# Designing an antibody Fv against an ESX-1 secretion-associated protein

The target is an ESX-1 secretion-associated protein from Gryllotalpicola, possibly a single domain of it: MTEEDGPRGIVTDADTAYEAIRAINHATIWSGGIPAPTIYSVLGNLKTAIGFGTEQALGQLADRLVDSLDEYDVIEDSGGNPAESVAAAVDHLRAAAALAGQIGNHVSAAQNAIAGQGHRGRIDAGRS

The starting Fv, numbered sequentially along each chain: VH: EVKLLESGPGLVQPSQTLSLTCTVSGFSLTKNEVSWVRQPPGKGLEWIAAIDEDGNAYYNSALKSRLSINRDTSKSQVFLKMNSLQTEDTAIYFCTRLDAFEPLDYWGPGTMVTVSS VL: DIQMTQSPPSLSASLGDKVTITCQASQDVYIAVAWYQQKPGKAPRQLIRYASELVLGTPSRFSGSGSGRDFSFSISNVASEDIASYYCLQIYRGLTFGAGTKLEIK

Predicted complex (target, then binder):
Amino acid sequence: MTEEDGPRGIVTDADTAYEAIRAINHATIWSGGIPAPTIYSVLGNLKTAIGFGTEQALGQLADRLVDSLDEYDVIEDSGGNPAESVAAAVDHLRAAAALAGQIGNHVSAAQNAIAGQGHRGRIDAGRS
Amino acid sequence: EVKLLESGPGLVQPSQTLSLTCTVSGFSLTKNEVSWVRQPPGKGLEWIAAIDEDGNAYYNSALKSRLSINRDTSKSQVFLKMNSLQTEDTAIYFCTRLDAFEPLDYWGPGTMVTVSS
Amino acid sequence: DIQMTQSPPSLSASLGDKVTITCQASQDVYIAVAWYQQKPGKAPRQLIRYASELVLGTPSRFSGSGSGRDFSFSISNVASEDIASYYCLQIYRGLTFGAGTKLEIK
Repeated sequence: MTEEDGPRGIVTDADTAYEAIRAINHATIWSGGIPAPTIYSVLGNLKTAIGFGTEQALGQLADRLVDSLDEYDVIEDSGGNPAESVAAAVDHLRAAAALAGQIGNHVSAAQNAIAGQGHRGRIDAGRS
Repeated sequence: EVKLLESGPGLVQPSQTLSLTCTVSGFSLTKNEVSWVRQPPGKGLEWIAAIDEDGNAYYNSALKSRLSINRDTSKSQVFLKMNSLQTEDTAIYFCTRLDAFEPLDYWGPGTMVTVSS
Repeated sequence: DIQMTQSPPSLSASLGDKVTITCQASQDVYIAVAWYQQKPGKAPRQLIRYASELVLGTPSRFSGSGSGRDFSFSISNVASEDIASYYCLQIYRGLTFGAGTKLEIK
């Protein structure tokens, strides 16, 4: 496996996506309530990043994996059939892409539901 | 290769302040969280404190008034202080990495702290 | 604060048995539960994340299930190397361990 195969940086880009979700989960383990304007901004990015944008990305990766069978001398460790393995992976990638589209739909609907909400600051809980 | 290693005084007297150091390698404190977990002899695990990748501190509510957690990111070290030690603070103290996807995935070997007069 | 009520506190099993340990959360923690094994004198080892996902290196005889507030951890075909204490942990809001379960083999 070499870093020269395929578009440069997409492995690093996947690592960056992994780290971004990890950071959201780290922050929300410790947070209190998060007001709607902040959630609205987060959902705006997530509907594309994990929804509609991921739908496109998974479809493209599936197609590029199919293309690789004609562009590389592909072998498998156990003597398996690369075309069968790729077909199985593509079936799952296309199903995952459709689910990401549904994620996009639901995150978009959630964002829209709170679009008119704001706040006037924290409720005063006193000094303790 | 992720590693964590605790160091501390071993034996301390009641009412004194415990100071523990966790030295980490194989990951950055600015991208990862570290927790302290203790275990009294023969008893269960108790989470006591964490420090996040921004340096914010979080504490077990029952112990919060006695605890302080800090770090030095340039030395890859996390520090725990506990004031007003009592004999029931006798425990093995572990530092461990907190990851949201693989929580507490790497642990140090622990350091025994005995609080005895 | 979220409490994790783990039971039983101890178990005695024969080799080859199936054993089950439970944890109940005081609030909804969705799937944010992990399970740990601690052998005597050792640091804990993560076995399961997200209630049911075995981490790399966890033998397939271990399993976890549950969501919301009720979680189960099982060992099928118990072996002598499974003598340990087992702990659940929630990480949905702060961190809380269950009290632990000691497993002994008869």

Every structure and outcome here is a computed prediction, and no binding was measured.

## Mutant 1

What does heavy-chain N32D+L98P+F101H do to the starting design?

Predicted affinity is lower, so the starting design remains the current lead. In it, N32 hydrogen-bonds to target R22, L98 lies against target W30, and F101 covers target Y18, I21 and R22. The mutant cannot be placed reliably. Lost hydrophobic contact is a plausible cause, but no single mutation can be blamed.

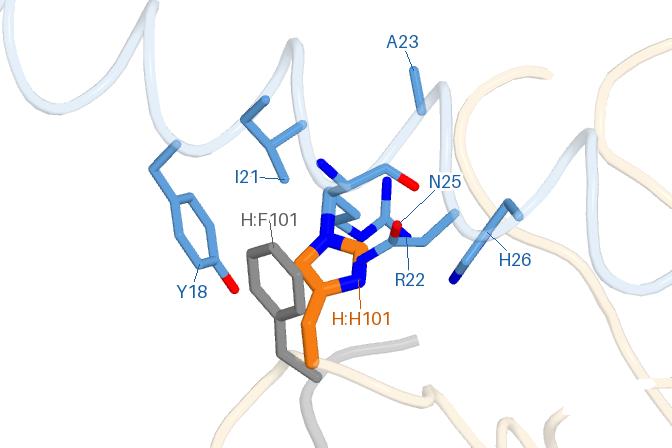
Heavy-chain F101H near target Y18, I21, R22, N25 and H26, with the old side chain gray, the new one orange and target residues blue. Dashes in these pictures mark polar contacts in a single prediction; the description keeps to bonds found in a majority of the models.

## Mutant 2

How does heavy-chain D99S fare?

It comes out behind in the prediction. D99, in CDR-H3, rests against target R22 and forms a salt bridge with it. The mutant's position is uncertain, but a short, neutral serine presumably cannot replace that charge pairing.

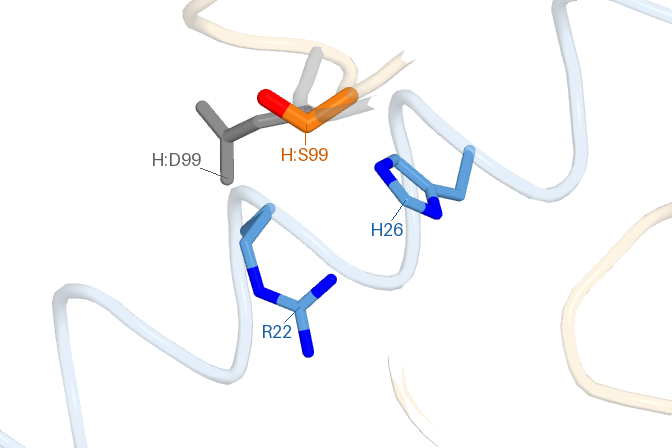
Heavy-chain D99S with target R22 and H26.

## Mutant 3

What follows from heavy-chain A100G?

The mutant is expected to be a weaker binder, and it has no dependable binding mode. A100 contacts target N25 and H26 and hydrogen-bonds to H26 through its backbone. Glycine could still make that bond, so the missing methyl group or a more flexible CDR-H3 may be responsible.

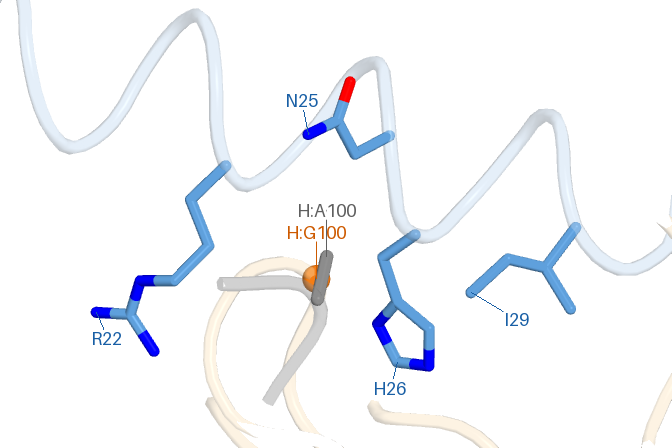
Heavy-chain A100G with target R22, N25, H26 and I29.

## Mutant 4

What happens with heavy-chain Y58H?

Predicted affinity is higher, and this mutant becomes the current lead. At this CDR-H2 position, tyrosine and histidine both lie against target W30. Histidine offers a smaller aromatic ring, but the contacts do not explain the gain.

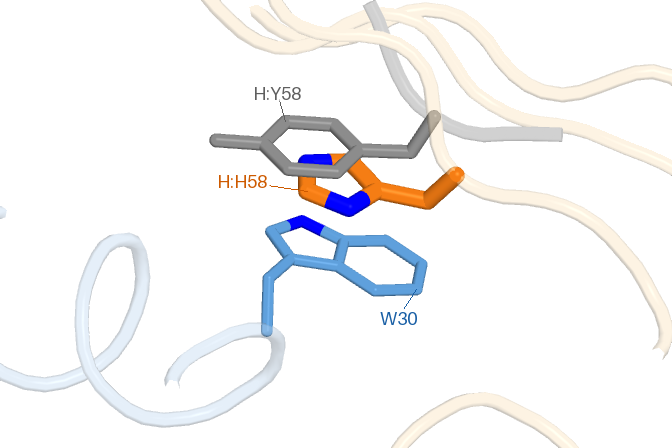
Heavy-chain Y58H beside target W30.

## Mutant 5

How does heavy-chain H58I with light-chain I91R+R93Q compare?

It comes out far behind in the prediction, with no trustworthy placement. Heavy-chain H58 loses the ring that meets target W30. Light-chain I91 and R93 only graze target I29, though a charge at position 91 may sit poorly so near a hydrophobic residue. These effects cannot be separated.

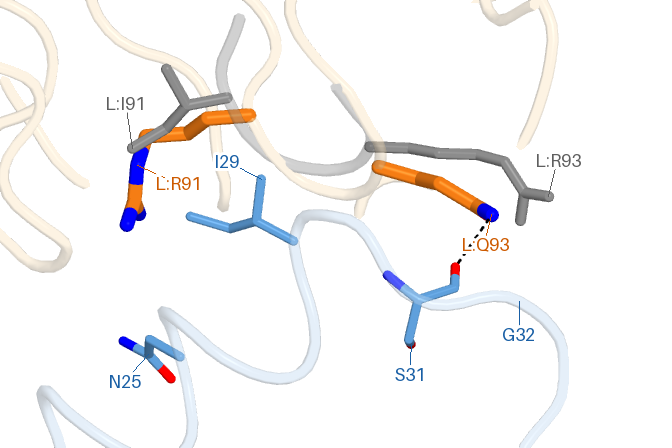
Light-chain I91R+R93Q with target N25, I29, S31 and G32.

## Mutant 6

What is the effect of light-chain G94K?

Predicted affinity is about the same, and the mutation is not kept. G94, in CDR-L3, makes a backbone-to-backbone hydrogen bond with target I29. Lysine preserves it and also reaches target W30, but the added contact brings no evident benefit.

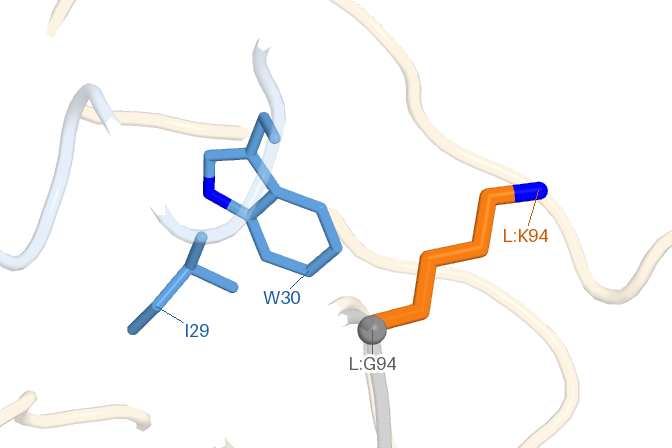
Light-chain G94K with target I29 and W30.

## Mutant 7

Where does heavy-chain A100Q leave the design?

It is expected to be a weaker binder. Glutamine keeps the contacts with target N25 and H26 and extends to target I29, while heavy-chain E33 gains a hydrogen bond to H26. However, position 100 loses its own backbone bond to H26. Together with A100G, this suggests that alanine is large enough to make contact yet small enough to let the backbone approach.

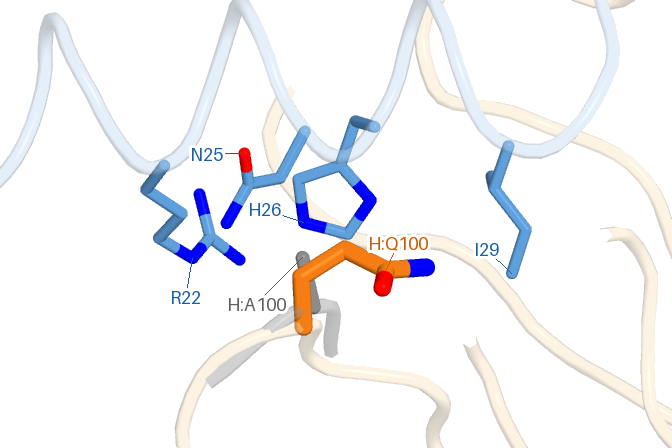
Heavy-chain A100Q with target R22, N25, H26 and I29.

## Mutant 8

What does heavy-chain F101V change?

Predicted affinity is lower, and the model finds no convincing arrangement. F101 spans a helical patch formed by target Y18, I21 and R22. Valine is also hydrophobic, but probably too short to cover the same surface.

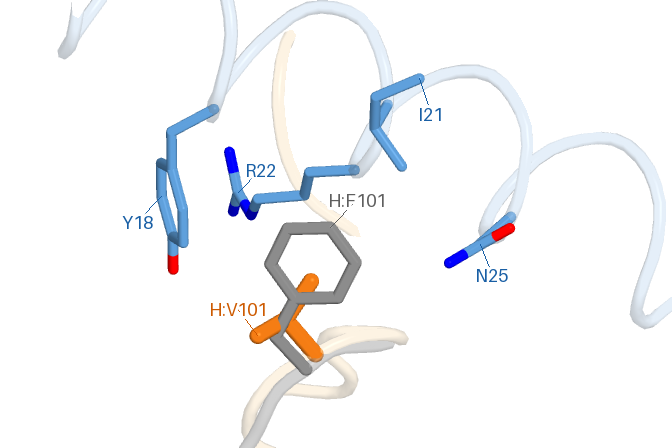
Heavy-chain F101V with target Y18, I21, R22 and N25.

## Mutant 9

What comes of heavy-chain L98N with light-chain Y92P+L95E?

The mutant is expected to be a much weaker binder, and its placement is unresolved. Two leucines that flank target W30 become polar or charged, which likely suits its broad indole ring poorly. Proline might also distort CDR-L3, where Y92 brushes target T28 and I29. The share of each mutation is unknown.

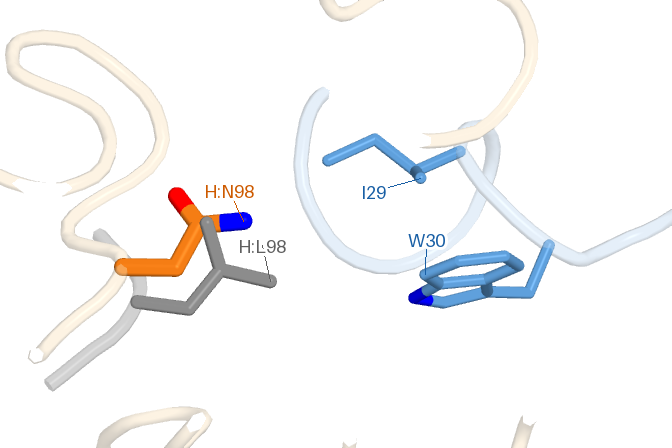
Heavy-chain L98N with target I29 and W30.

## Mutant 10

How does light-chain G94S perform?

It comes out level in the prediction, so glycine stays. The backbone bond to target I29 survives. Light-chain I91 now settles against I29, and light-chain R93 hydrogen-bonds to the backbone of target S31, without a net gain. As with lysine, the backbone at position 94 seems to matter more than the side chain.

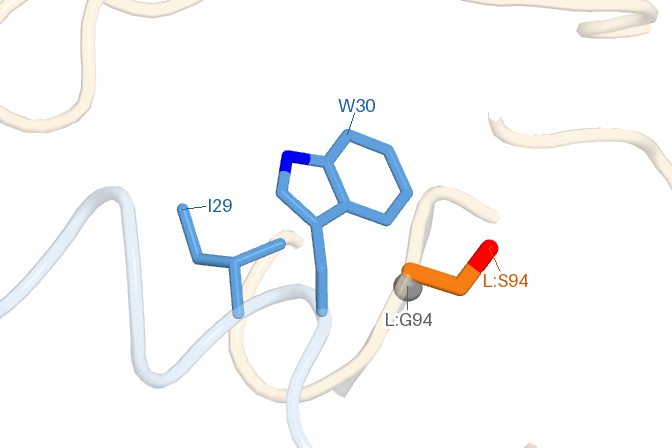
Light-chain G94S with target I29 and W30.

## Mutant 11

What does heavy-chain E53Q+H58E+D99L do?

Predicted affinity is essentially unchanged, and the current lead stands. In the lead, E53 touches and hydrogen-bonds to target H26, H58 meets target W30, and D99 pairs with target R22. The mutant docks differently, with none of these positions in lasting contact. The tie therefore does not show that they are dispensable in the original orientation.

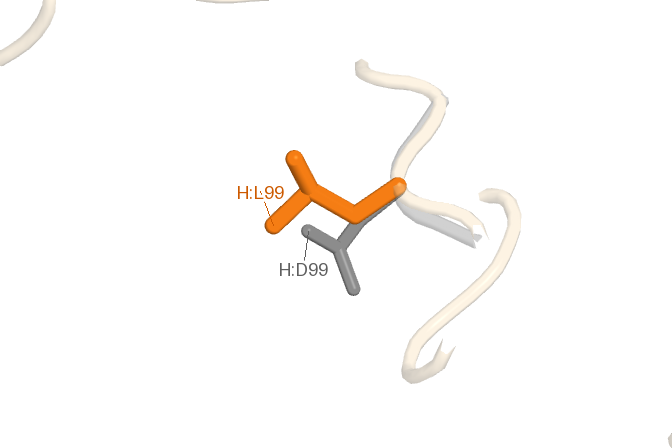
Heavy-chain D99L, with the old binder laid onto the new pose and no target residue near enough to draw.

## Mutant 12

How does heavy-chain N32S+D52K with light-chain L95F fare?

Predicted affinity is far lower, and no reliable complex emerges. Serine may fall short of the hydrogen bond that N32 makes to target R22. D52K reverses a charge at the edge of target W30, and L95F adds bulk directly against it. Any of these could contribute.

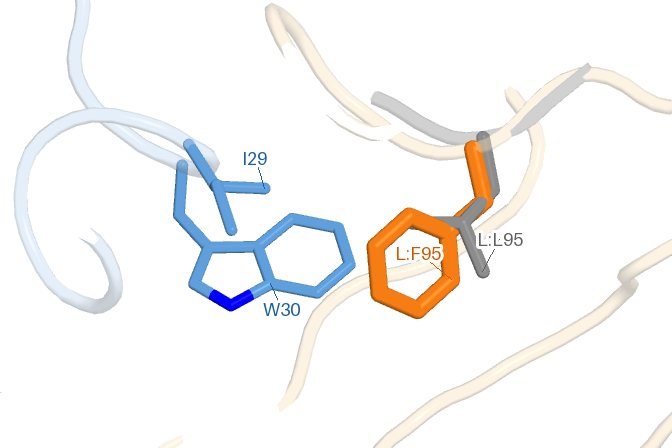
Light-chain L95F with target I29 and W30.

## Mutant 13

What is the result of heavy-chain E33I?

It comes out ahead in the prediction and becomes the current lead, retaining Y58H. E33, in CDR-H1, touches target H26 and hydrogen-bonds to target W30. Isoleucine gives up that bond and nestles against both rings, while heavy-chain A100 loses its packing with H26. A nonpolar side chain probably fits here better than a carboxylate, which is costly to shield from water.

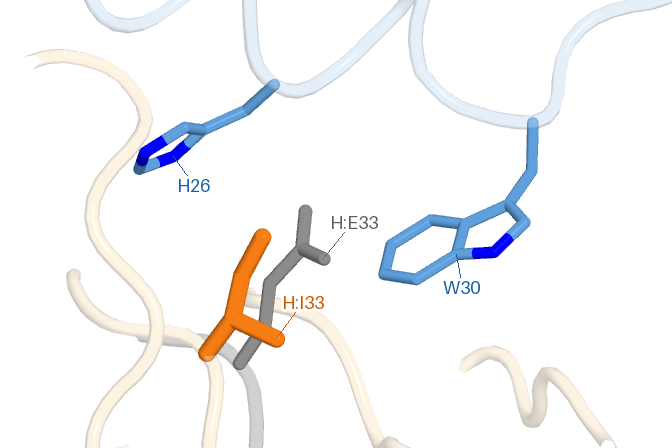
Heavy-chain E33I with target H26 and W30.

## Mutant 14

What happens with heavy-chain H58Y and light-chain V29I+E53I?

Predicted affinity holds about steady, and none of the mutations is kept. The restored tyrosine meets target W30 as histidine does, and neither light-chain position engages the target before or after. Histidine's earlier advantage may depend on its surroundings, or the other mutations may offset its loss.

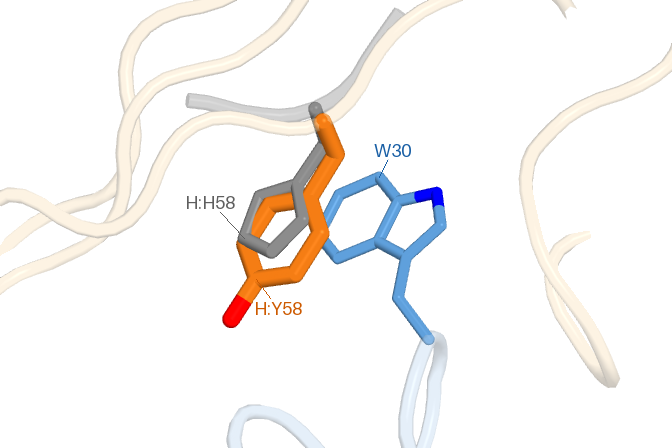
Heavy-chain H58Y beside target W30.

## Mutant 15

What difference does heavy-chain D105E make?

It is expected to bind about as well as the current lead, which stays in place. Neither residue at this CDR-H3 position makes a persistent target contact, and the charge is conserved, so little effect is unsurprising.

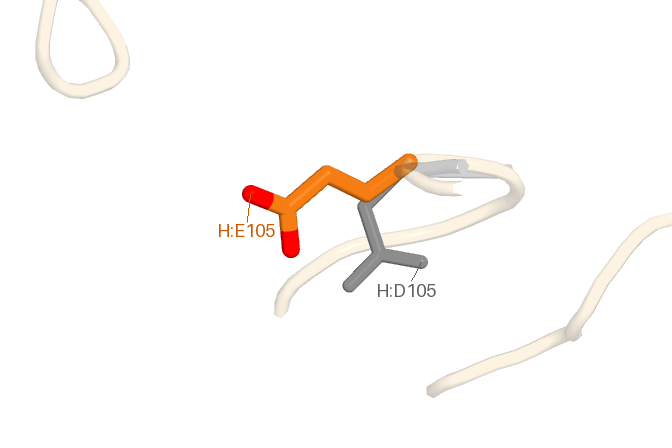
Heavy-chain D105E, with no target residue close enough to draw.

## Mutant 16

How does heavy-chain L98F+E102K with light-chain Y92F compare?

It is expected to be a stronger binder and becomes the current lead. L98 contacts target W30, whereas F98 reaches both W30 and target I29. K102 skims target Y18, where E102 made no stable contact. Light-chain F92 still grazes I29 but no longer target T28, and heavy-chain A100 loses contact with target N25. The broader hydrophobic coverage at position 98 is a plausible explanation, but that mutation is never tested alone.

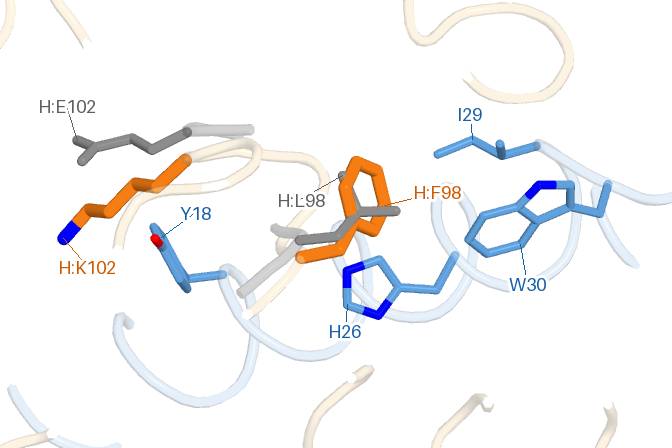
Heavy-chain L98F+E102K with target Y18, H26, I29 and W30.

## What the target wants

The best design carries heavy-chain E33I+Y58H+L98F+E102K and light-chain Y92F. Its predicted affinity is far higher than that of the starting design, though its modelled interface is only moderately certain.

Its sequence is: VH: EVKLLESGPGLVQPSQTLSLTCTVSGFSLTKNIVSWVRQPPGKGLEWIAAIDEDGNAHYNSALKSRLSINRDTSKSQVFLKMNSLQTEDTAIYFCTRFDAFKPLDYWGPGTMVTVSS VL: DIQMTQSPPSLSASLGDKVTITCQASQDVYIAVAWYQQKPGKAPRQLIRYASELVLGTPSRFSGSGSGRDFSFSISNVASEDIASYYCLQIFRGLTFGAGTKLEIK

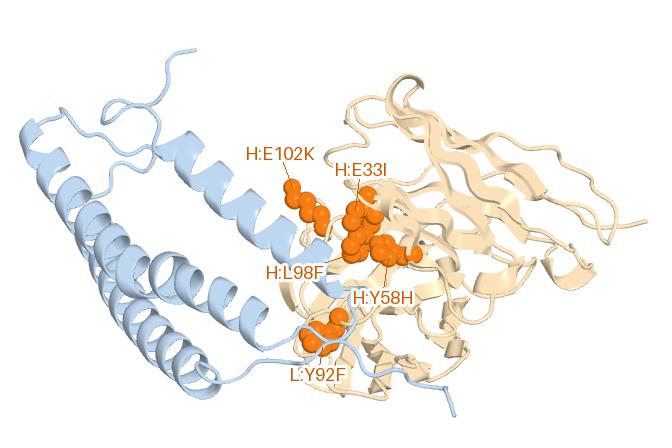
The whole final complex, with the target pale blue, the binder pale orange and side chains that differ from the start as orange spheres.

The predictions favor a largely hydrophobic and aromatic cradle for the target's loop residue W30. It is formed by heavy-chain I33, W47, A50, H58 and F98 and light-chain L95. Isoleucine is preferred to glutamate at heavy-chain position 33, and a ring at position 58 suits this orientation.

Along the target helix, they favor a large aromatic residue at heavy-chain position 101 to cover Y18, I21 and R22, and an acidic one at position 99 to pair with R22. Heavy-chain N32 and the K31 backbone also hydrogen-bond to R22. Target H26 takes hydrogen bonds from heavy-chain E53 and the backbone of A100, where alanine does better than glycine or glutamine. Light-chain position 94 holds target I29 through its backbone and tolerates glycine, serine or lysine.

The predictions argue against shrinking heavy-chain F101, swapping D99 for serine or resizing A100. Polar replacements for the hydrophobic residues around target W30 also look unfavorable, although that evidence comes only from combined mutations.